# Nanobody variants against a plasmid stabilization protein

The target was a plasmid stabilization protein from the Terrabacteria group: MNSYEIIVTPDAEADLYEIKNYIAKTLLVSDVALNYIRVIRNEMEKLSYMADSIAPVAREPWHSRGVRKISAKNFYIYYRPDEVSGRVYVLNVIYAKRDQLKVLNKMNLYD

The starting nanobody, numbered sequentially along its chain, was: EVQLVESGGGLVQPGGSLRLSCAASGFTFSRQTMSWVRQAPGKGLEWVATIFQILDLPDYVDSVKGRFTISRDNAKKSLYLQMNSLRAEDTAVYYCAKNRGDIGRNRFDYRGQGTLVTVSS

Folding the sequences together gives this model.
Amino acid sequence: MNSYEIIVTPDAEADLYEIKNYIAKTLLVSDVALNYIRVIRNEMEKLSYMADSIAPVAREPWHSRGVRKISAKNFYIYYRPDEVSGRVYVLNVIYAKRDQLKVLNKMNLYD
Amino acid sequence: EVQLVESGGGLVQPGGSLRLSCAASGFTFSRQTMSWVRQAPGKGLEWVATIFQILDLPDYVDSVKGRFTISRDNAKKSLYLQMNSLRAEDTAVYYCAKNRGDIGRNRFDYRGQGTLVTVSS
């Protein structure tokens, strides 16, 4: 059983910043925004032990390149495990109702 | 070489306050999730607080919420724990720790030697 180190890429960090700011501005409640981010972080942490148990996304070429996703609230956490380095790279955190193919087409895989 | 040096511990009465500091070197401090853990006499290690690399998001064990505040100063490469409304149960050796990865609370690559906090009347 592998225990992965979780790496948040610059793109994913920027996504989290945008999510926090959007929620804080739209709902005018900073505590709600931080709680959303805490939930997302908690789901990311599970990747340290479950990253390999989730199948890659079905669409090529992302399937073959090992891109996977999990849900956290209304968001998808896209990630890529790297068995050689023992790391999971969190690639993007994306609102689930967005056009996912459009997101995937612009995604930096950090490979 | 990673070094973590804690300071600020001491003897304090219940209800009092202390501020712990941790001087860090040997890694990129601003990109690093950092934690405080503590060990009460005869007990195992207990996670106390983490400040995550992402957004400097703080998180705390329930027993210290509202009383303790984790913070950092990236320019000074220093981690802090402000402890208010101290209780006898907070008596422990407090360790500064460098977390493994960007988002984990309970996995540490390094910890310091600790600083003793005694809360006693």
């Amino acid at each position: 059983m592998n225990s992965y180190e979780i790496i948040v890429t610059p793109d994913a960090e920027a996504d989290l910043y945008e999510i926090k700011n959007y929620i804080a501005k739209t709902l005018l409640v900073s505590d709600v925004a931080l709680n959303y981010i805490r939930v997302i972080r908690n789901e990311m942490e599970k990747l340290s032990y479950m990253a390999d148990s989730i199948a890659p996304v079905a669409r090529e070429p992302w399937h073959s390149r090992g891109v996977r996703k999990i849900s956290a609230k209304n968001f998808y956490i896209y990630y890529r495990p790297d068995e050689v380095s023992g790391r999971v790279y969190v690639l993007n955190v994306i609102y689930a109702k967005r056009d996912q193919l459009k997101v995937l087409n612009k995604m930096n895989l950090y490979d | 070489e990673v070094q973590l040096v804690e300071s600020g511990g001491g003897l304090v009465q219940p209800g009092g306050s202390l501020r712990l500091s941790c001087a860090a070197s040997g890694f990129t401090f601003s990109r690093q999730t950092m934690s405080w853990v503590r060990q009460a006499p005869g007990k195992g290690l207990e996670w106390v607080a983490t400040i995550f690399q992402i957004l400097d998001l703080p998180d705390y064990v329930d027993s210290v919420k509202g009383r303790f505040t984790i913070s950092r100063d990236n320019a000074k490469k220093s981690l802090y724990l402000q402890m208010n409304s101290l209780r006898a149960e907070d008596t422990a050796v407090y360790y500064c720790a460098k977390n493994r990865g960007d988002i984990g609370r309970n996995r540490f690559d390094y910890r310091g030697q600790g600083t003793l906090v005694t809360v006693s009347s």

Every structure and binding outcome here came from prediction, and nothing was measured.

1. Introduced into the starting nanobody, I103→Y was a predicted setback for binding. In CDR3, I103 had sat between the target's strand residue I6 and helix residues R41, M44 and E45. With tyrosine the complex could not be placed reliably, perhaps because a large ring with a polar tip suited that space poorly. The starting design remained the current lead.

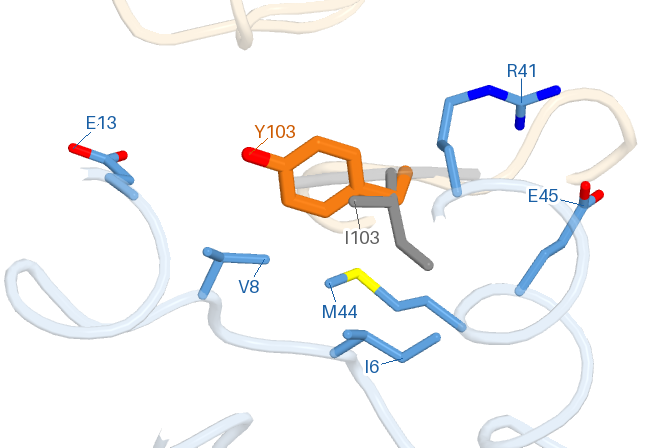
I103→Y near target I6, V8, R41, M44 and E45, with the old side chain gray, the new one orange and target residues blue. Only one of the repeated predictions is pictured each time, with dashes for its possible hydrogen bonds; the text goes by what most predictions agree on, which may be fewer bonds.

2. Upon L57→W/D102→V/R105→Y, the complex was predicted to form less readily. L57 in CDR2 had rested on target L34, I37 and R38, while in CDR3, D102 had hydrogen-bonded to the target's strand and R105 to its E45. No convincing binding mode remained, and the three effects could not be separated.

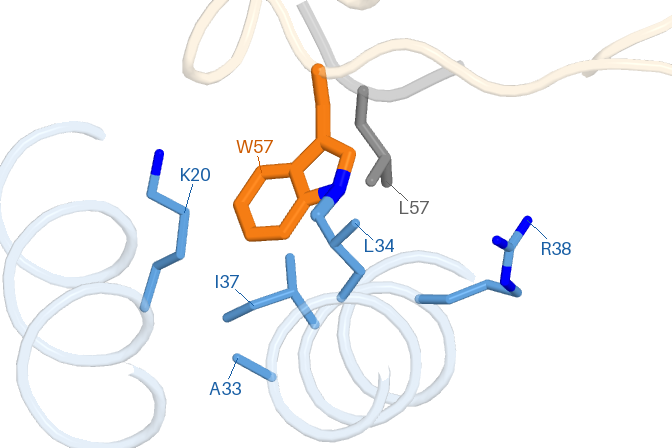
L57→W beside target L34, I37 and R38.

3. For D102→V alone, the computed result was weaker binding. D102 had paired backbone to backbone with target I6, and its side chain had hydrogen-bonded to the backbone of target V8. Valine cannot make the second bond, which may be why this mutation was enough to leave the pose uncertain.

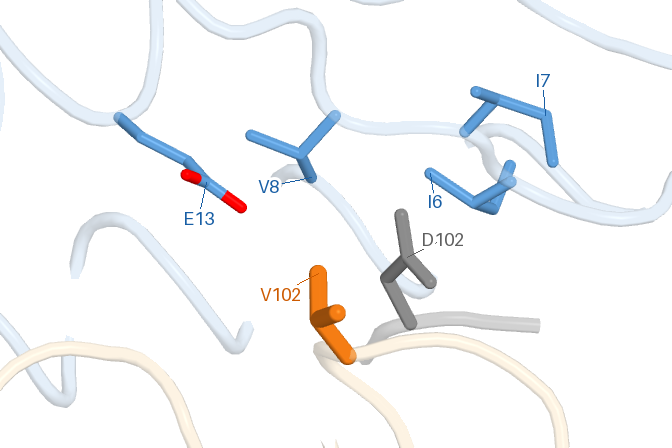
D102→V beside target I6, I7 and V8.

4. Engineered into the starting design, D56→G/R100→K tightened predicted binding, giving a new current lead. Position 56 in CDR2 had no persistent target contact before or after, and K100 in CDR3 lay against target E5 as arginine had. Elsewhere, binder I103 gained target V8, binder I54 traded target L16 and R41 for E13, and binder Q53 lost its hydrogen bond to E13. Glycine may have let CDR2 settle differently, but the contacts did not clearly explain the gain.

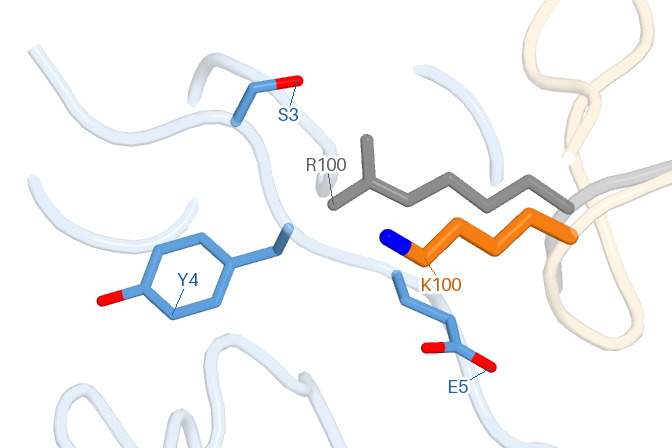
R100→K near target S3, Y4 and E5.

5. With G101→R/I103→A/G104→R in place, modelled binding was far weaker than for the current lead. The backbone of binder G101 had bonded to target E5, and binder G104 had grazed target E45. Alanine removed most of the side chain wedged between strand and helix, and two arginines may have crowded CDR3. No dependable pose emerged.

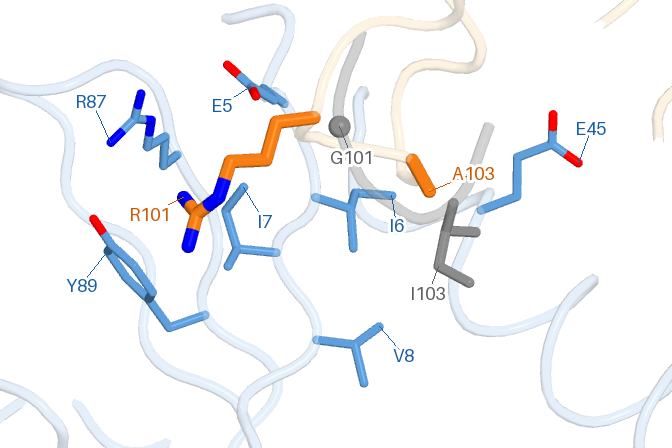
I103→A and G101→R laid onto the earlier design's pose, near target E5, I6, V8 and E45.

6. The G101→S/D102→L mutations severely compromised predicted affinity. Both positions had hydrogen-bonded along the target's strand, at E5, I6 and V8, and the variant had no well-defined docking. Leucine lacks aspartate's carboxylate, and serine may also have restricted a backbone shape open to glycine.

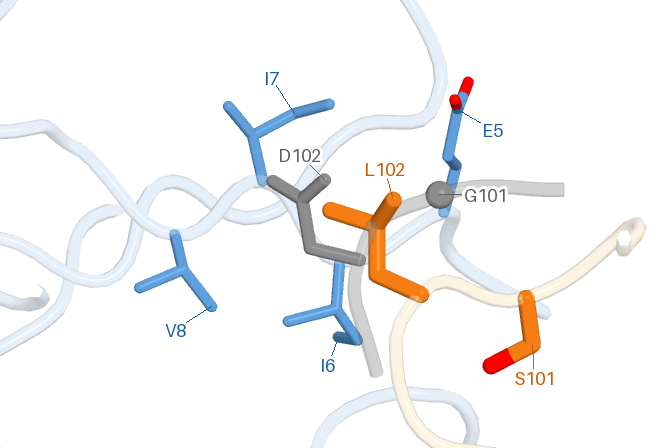
D102→L and G101→S along target E5, I6, I7 and V8.

7. Introduced into the current lead, L55→I/D102→I/I103→W was a major setback for predicted binding. L55 in CDR2 had nestled against the target's helix residues Y17, K20 and I37. The nanobody's position became uncertain. Given steps 1 and 3, the lost aspartate and the bulk at 103 were likelier causes than the altered branching at 55.

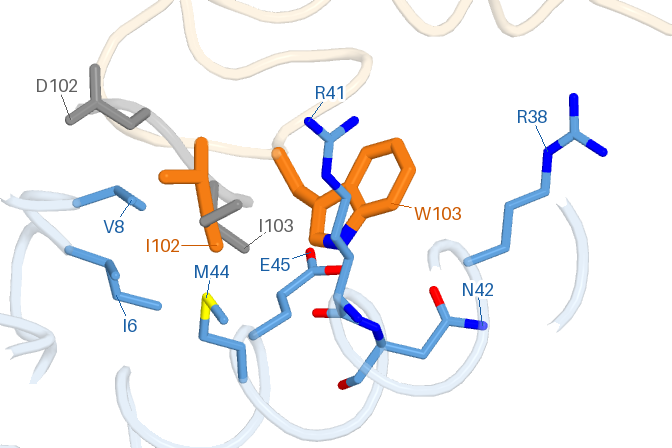
I103→W and D102→I near target I6, V8, R41, M44 and E45.

8. Upon P58→I, the modelled complex formed about as readily. This CDR2 proline had only brushed target R38 and R41, and isoleucine just grazed R38, as befits a peripheral position. Among other shifts, binder L55 gained target L16 while binder L57 lost target L34. The mutation was not kept.

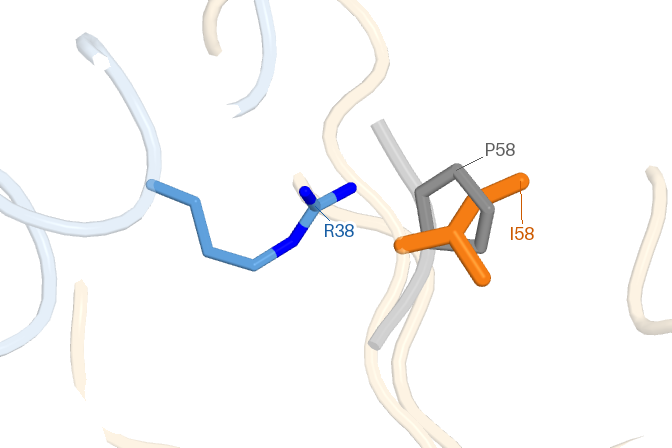
P58→I beside target R38.

9. For F52→E/L55→D, computed binding was far weaker. In CDR2, F52 had leaned on target R41, and L55 on target Y17, K20 and I37. Acids might seem good partners for the arginine and lysine, but no credible pose resulted. These positions probably depended on nonpolar packing, and burying a carboxylate means stripping away its water.

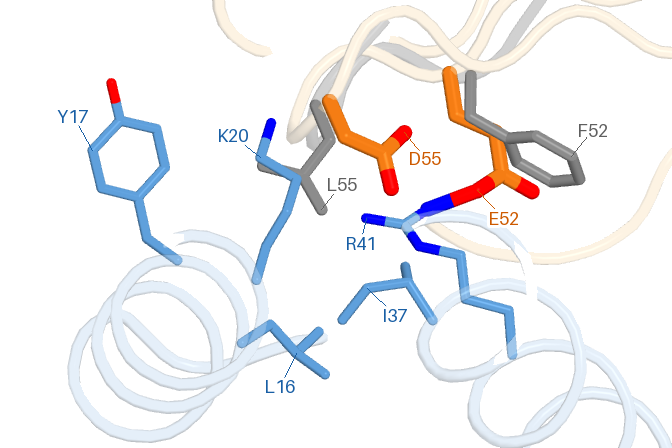
L55→D and F52→E among target Y17, K20, I37 and R41.

10. Engineered into the current lead, G101→Y/I103→W/R105→S greatly loosened predicted binding. It put large rings where CDR3 had fitted closely against the target and removed the arginine that formed a salt bridge with target E45. Any of the three could have accounted for the loss of a reliable pose.

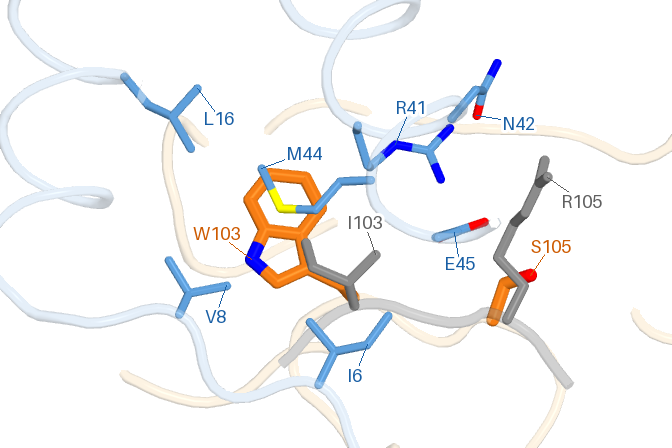
I103→W and R105→S near target I6, V8, R41, M44 and E45.

11. With only R105→N in place, binding was predicted to be far weaker than for the current lead. R105 had held target E45 through both a backbone hydrogen bond and a salt bridge. The shorter, neutral asparagine left the docking unresolved, suggesting that arginine's reach and charge mattered at this helix.

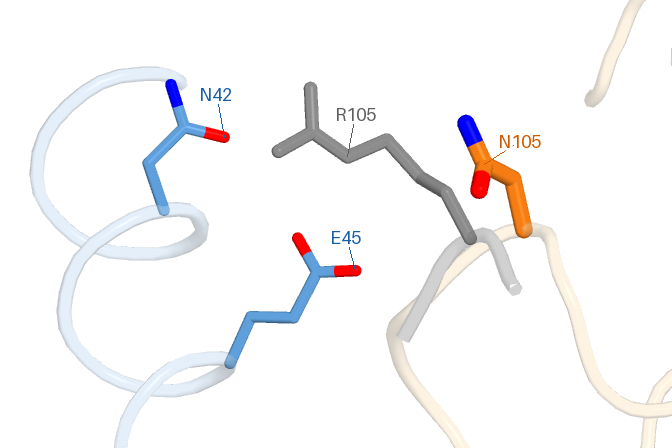
R105→N beside target N42 and E45.

12. The I54→V mutation spared predicted affinity. In CDR2, isoleucine had touched target V8 and E13, whereas valine retained only V8. The extra carbon appeared dispensable, but removing it brought no advantage, so the current lead kept I54.

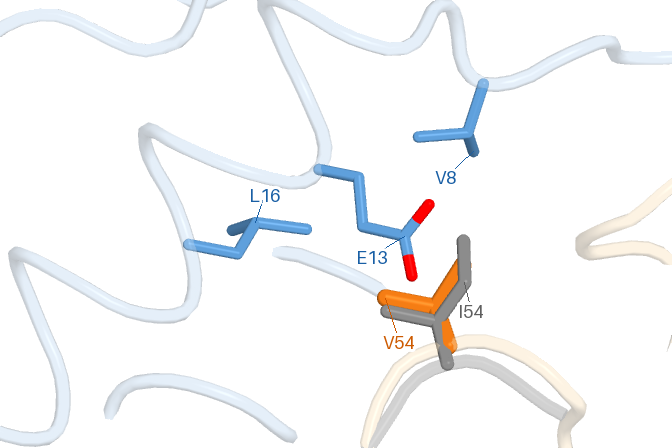
I54→V near target V8, E13 and L16.

13. Introduced together, Q32→S/N106→H/R107→S improved predicted binding and became the current lead. Position 32 in CDR1 made no lasting target contact either way, and H106 in CDR3 skimmed target E45 as asparagine had. Serine at 107 actually gave up arginine's hydrogen bonding to the backbone of target S3 and Y4. The contacts did not explain the improvement.

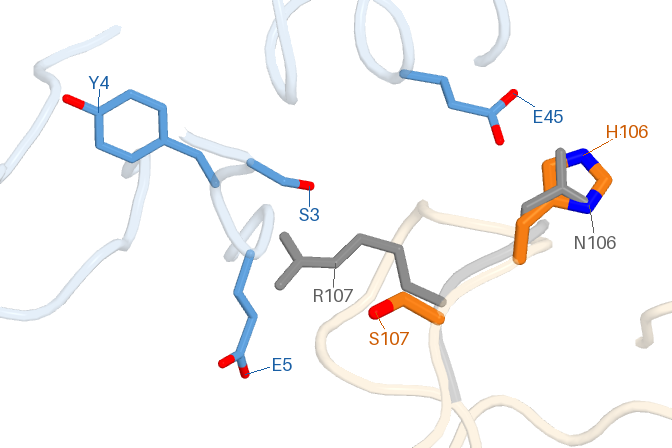
R107→S and N106→H near target S3, Y4, E5 and E45.

14. Upon D102→Y, the complex was expected to form far less readily. Aspartate had still been bonded to the target backbone at I6 and V8, and tyrosine gave no trustworthy pose. Although tyrosine can hydrogen-bond, its hydroxyl probably lay too far out to replace the short carboxylate.

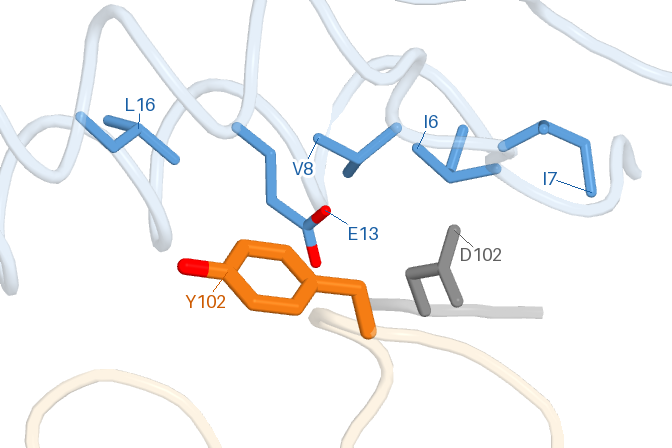
D102→Y beside target I6, I7 and V8.

15. For F52→Y/P58→Y, computed binding was essentially unaltered. Y52 kept its ring against target R41 and added a hydrogen bond to it, while the backbone of Y58 bonded to target R38. Binder L55 gained target L16 but lost its bond to Y17 and its contact with K20, possibly offsetting those additions. Neither mutation was carried forward.

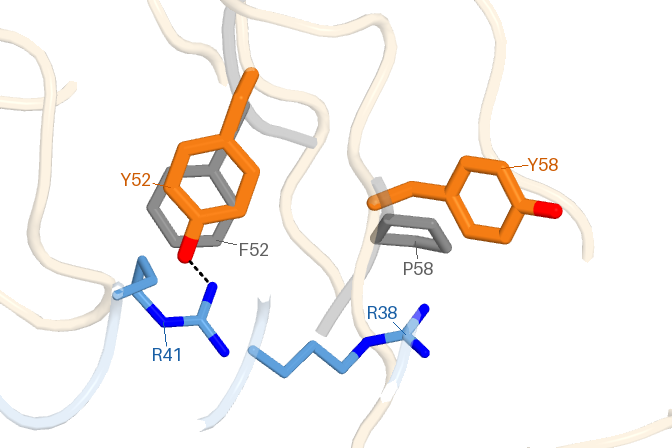
F52→Y and P58→Y beside target R38 and R41.

16. Engineered into the current lead, F52→W/L57→E/I103→F sharply loosened modelled binding. W52 reached target L16 and M44 as well as R41, and F103 kept isoleucine's partners. Salt bridges even appeared from binder E57 to target R38 and from binder R31 to target E13. However, leucine's packing against target L34 and I37 was gone. That loss, or strain from the larger rings, may have outweighed the new contacts.

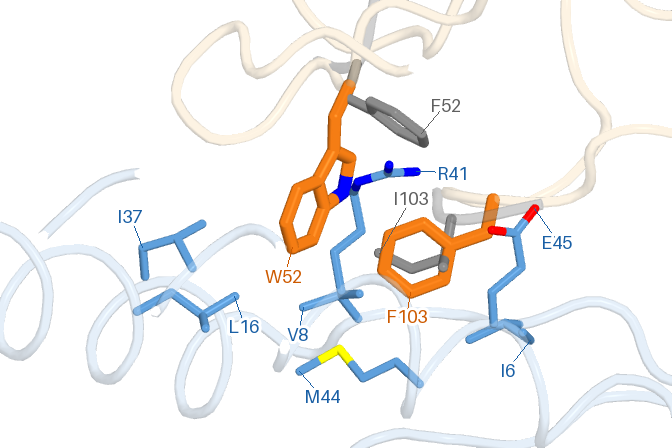
I103→F and F52→W among target I6, V8, L16, R41 and M44.

17. With Q53→R in place, predicted binding was stronger than for the current lead, and the mutation was kept. This CDR2 glutamine had scarcely reached target E13. Arginine formed a salt bridge with it and a hydrogen bond to the backbone of target V8, so its length and charge plausibly helped by engaging helix and strand at once.

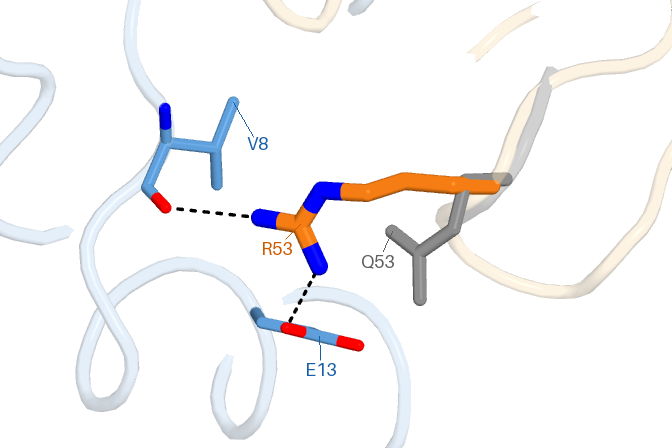
Q53→R beside target V8 and E13.

The best design overall carried Q32→S/Q53→R/D56→G/R100→K/N106→H/R107→S. It was predicted to bind far better than the start, with a confidently modelled interface.

Its sequence was: EVQLVESGGGLVQPGGSLRLSCAASGFTFSRSTMSWVRQAPGKGLEWVATIFRILGLPDYVDSVKGRFTISRDNAKKSLYLQMNSLRAEDTAVYYCAKNKGDIGRHSFDYRGQGTLVTVSS

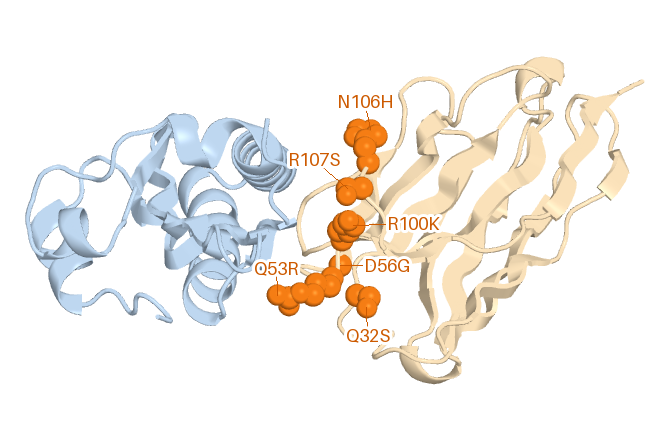
The whole final complex, with the target pale blue, the binder pale orange and side chains that differ from the start as orange spheres.

For this target, the predictions favored a CDR3 that ran along the strand and gripped the neighboring helix. That meant glycine at 101 and aspartate at 102 for hydrogen bonding to the strand, a medium-sized aliphatic isoleucine at 103 between strand and helix, and a long, positive arginine at 105 facing target E45. In CDR2 they favored an aromatic ring at 52 against target R41, arginine at 53 for target E13, isoleucine or valine at 54 on target V8, and leucines at 55 and 57 over the helical surface around target I37. The evidence for 52, 55, 57 and 101 came only from combined mutations. Position 58 was tolerant, and arginine at 107 was not required. The predictions argued against replacing D102, putting aromatics at 103 or removing the charge at 105, and more tentatively against acids at the nonpolar contacts of CDR2.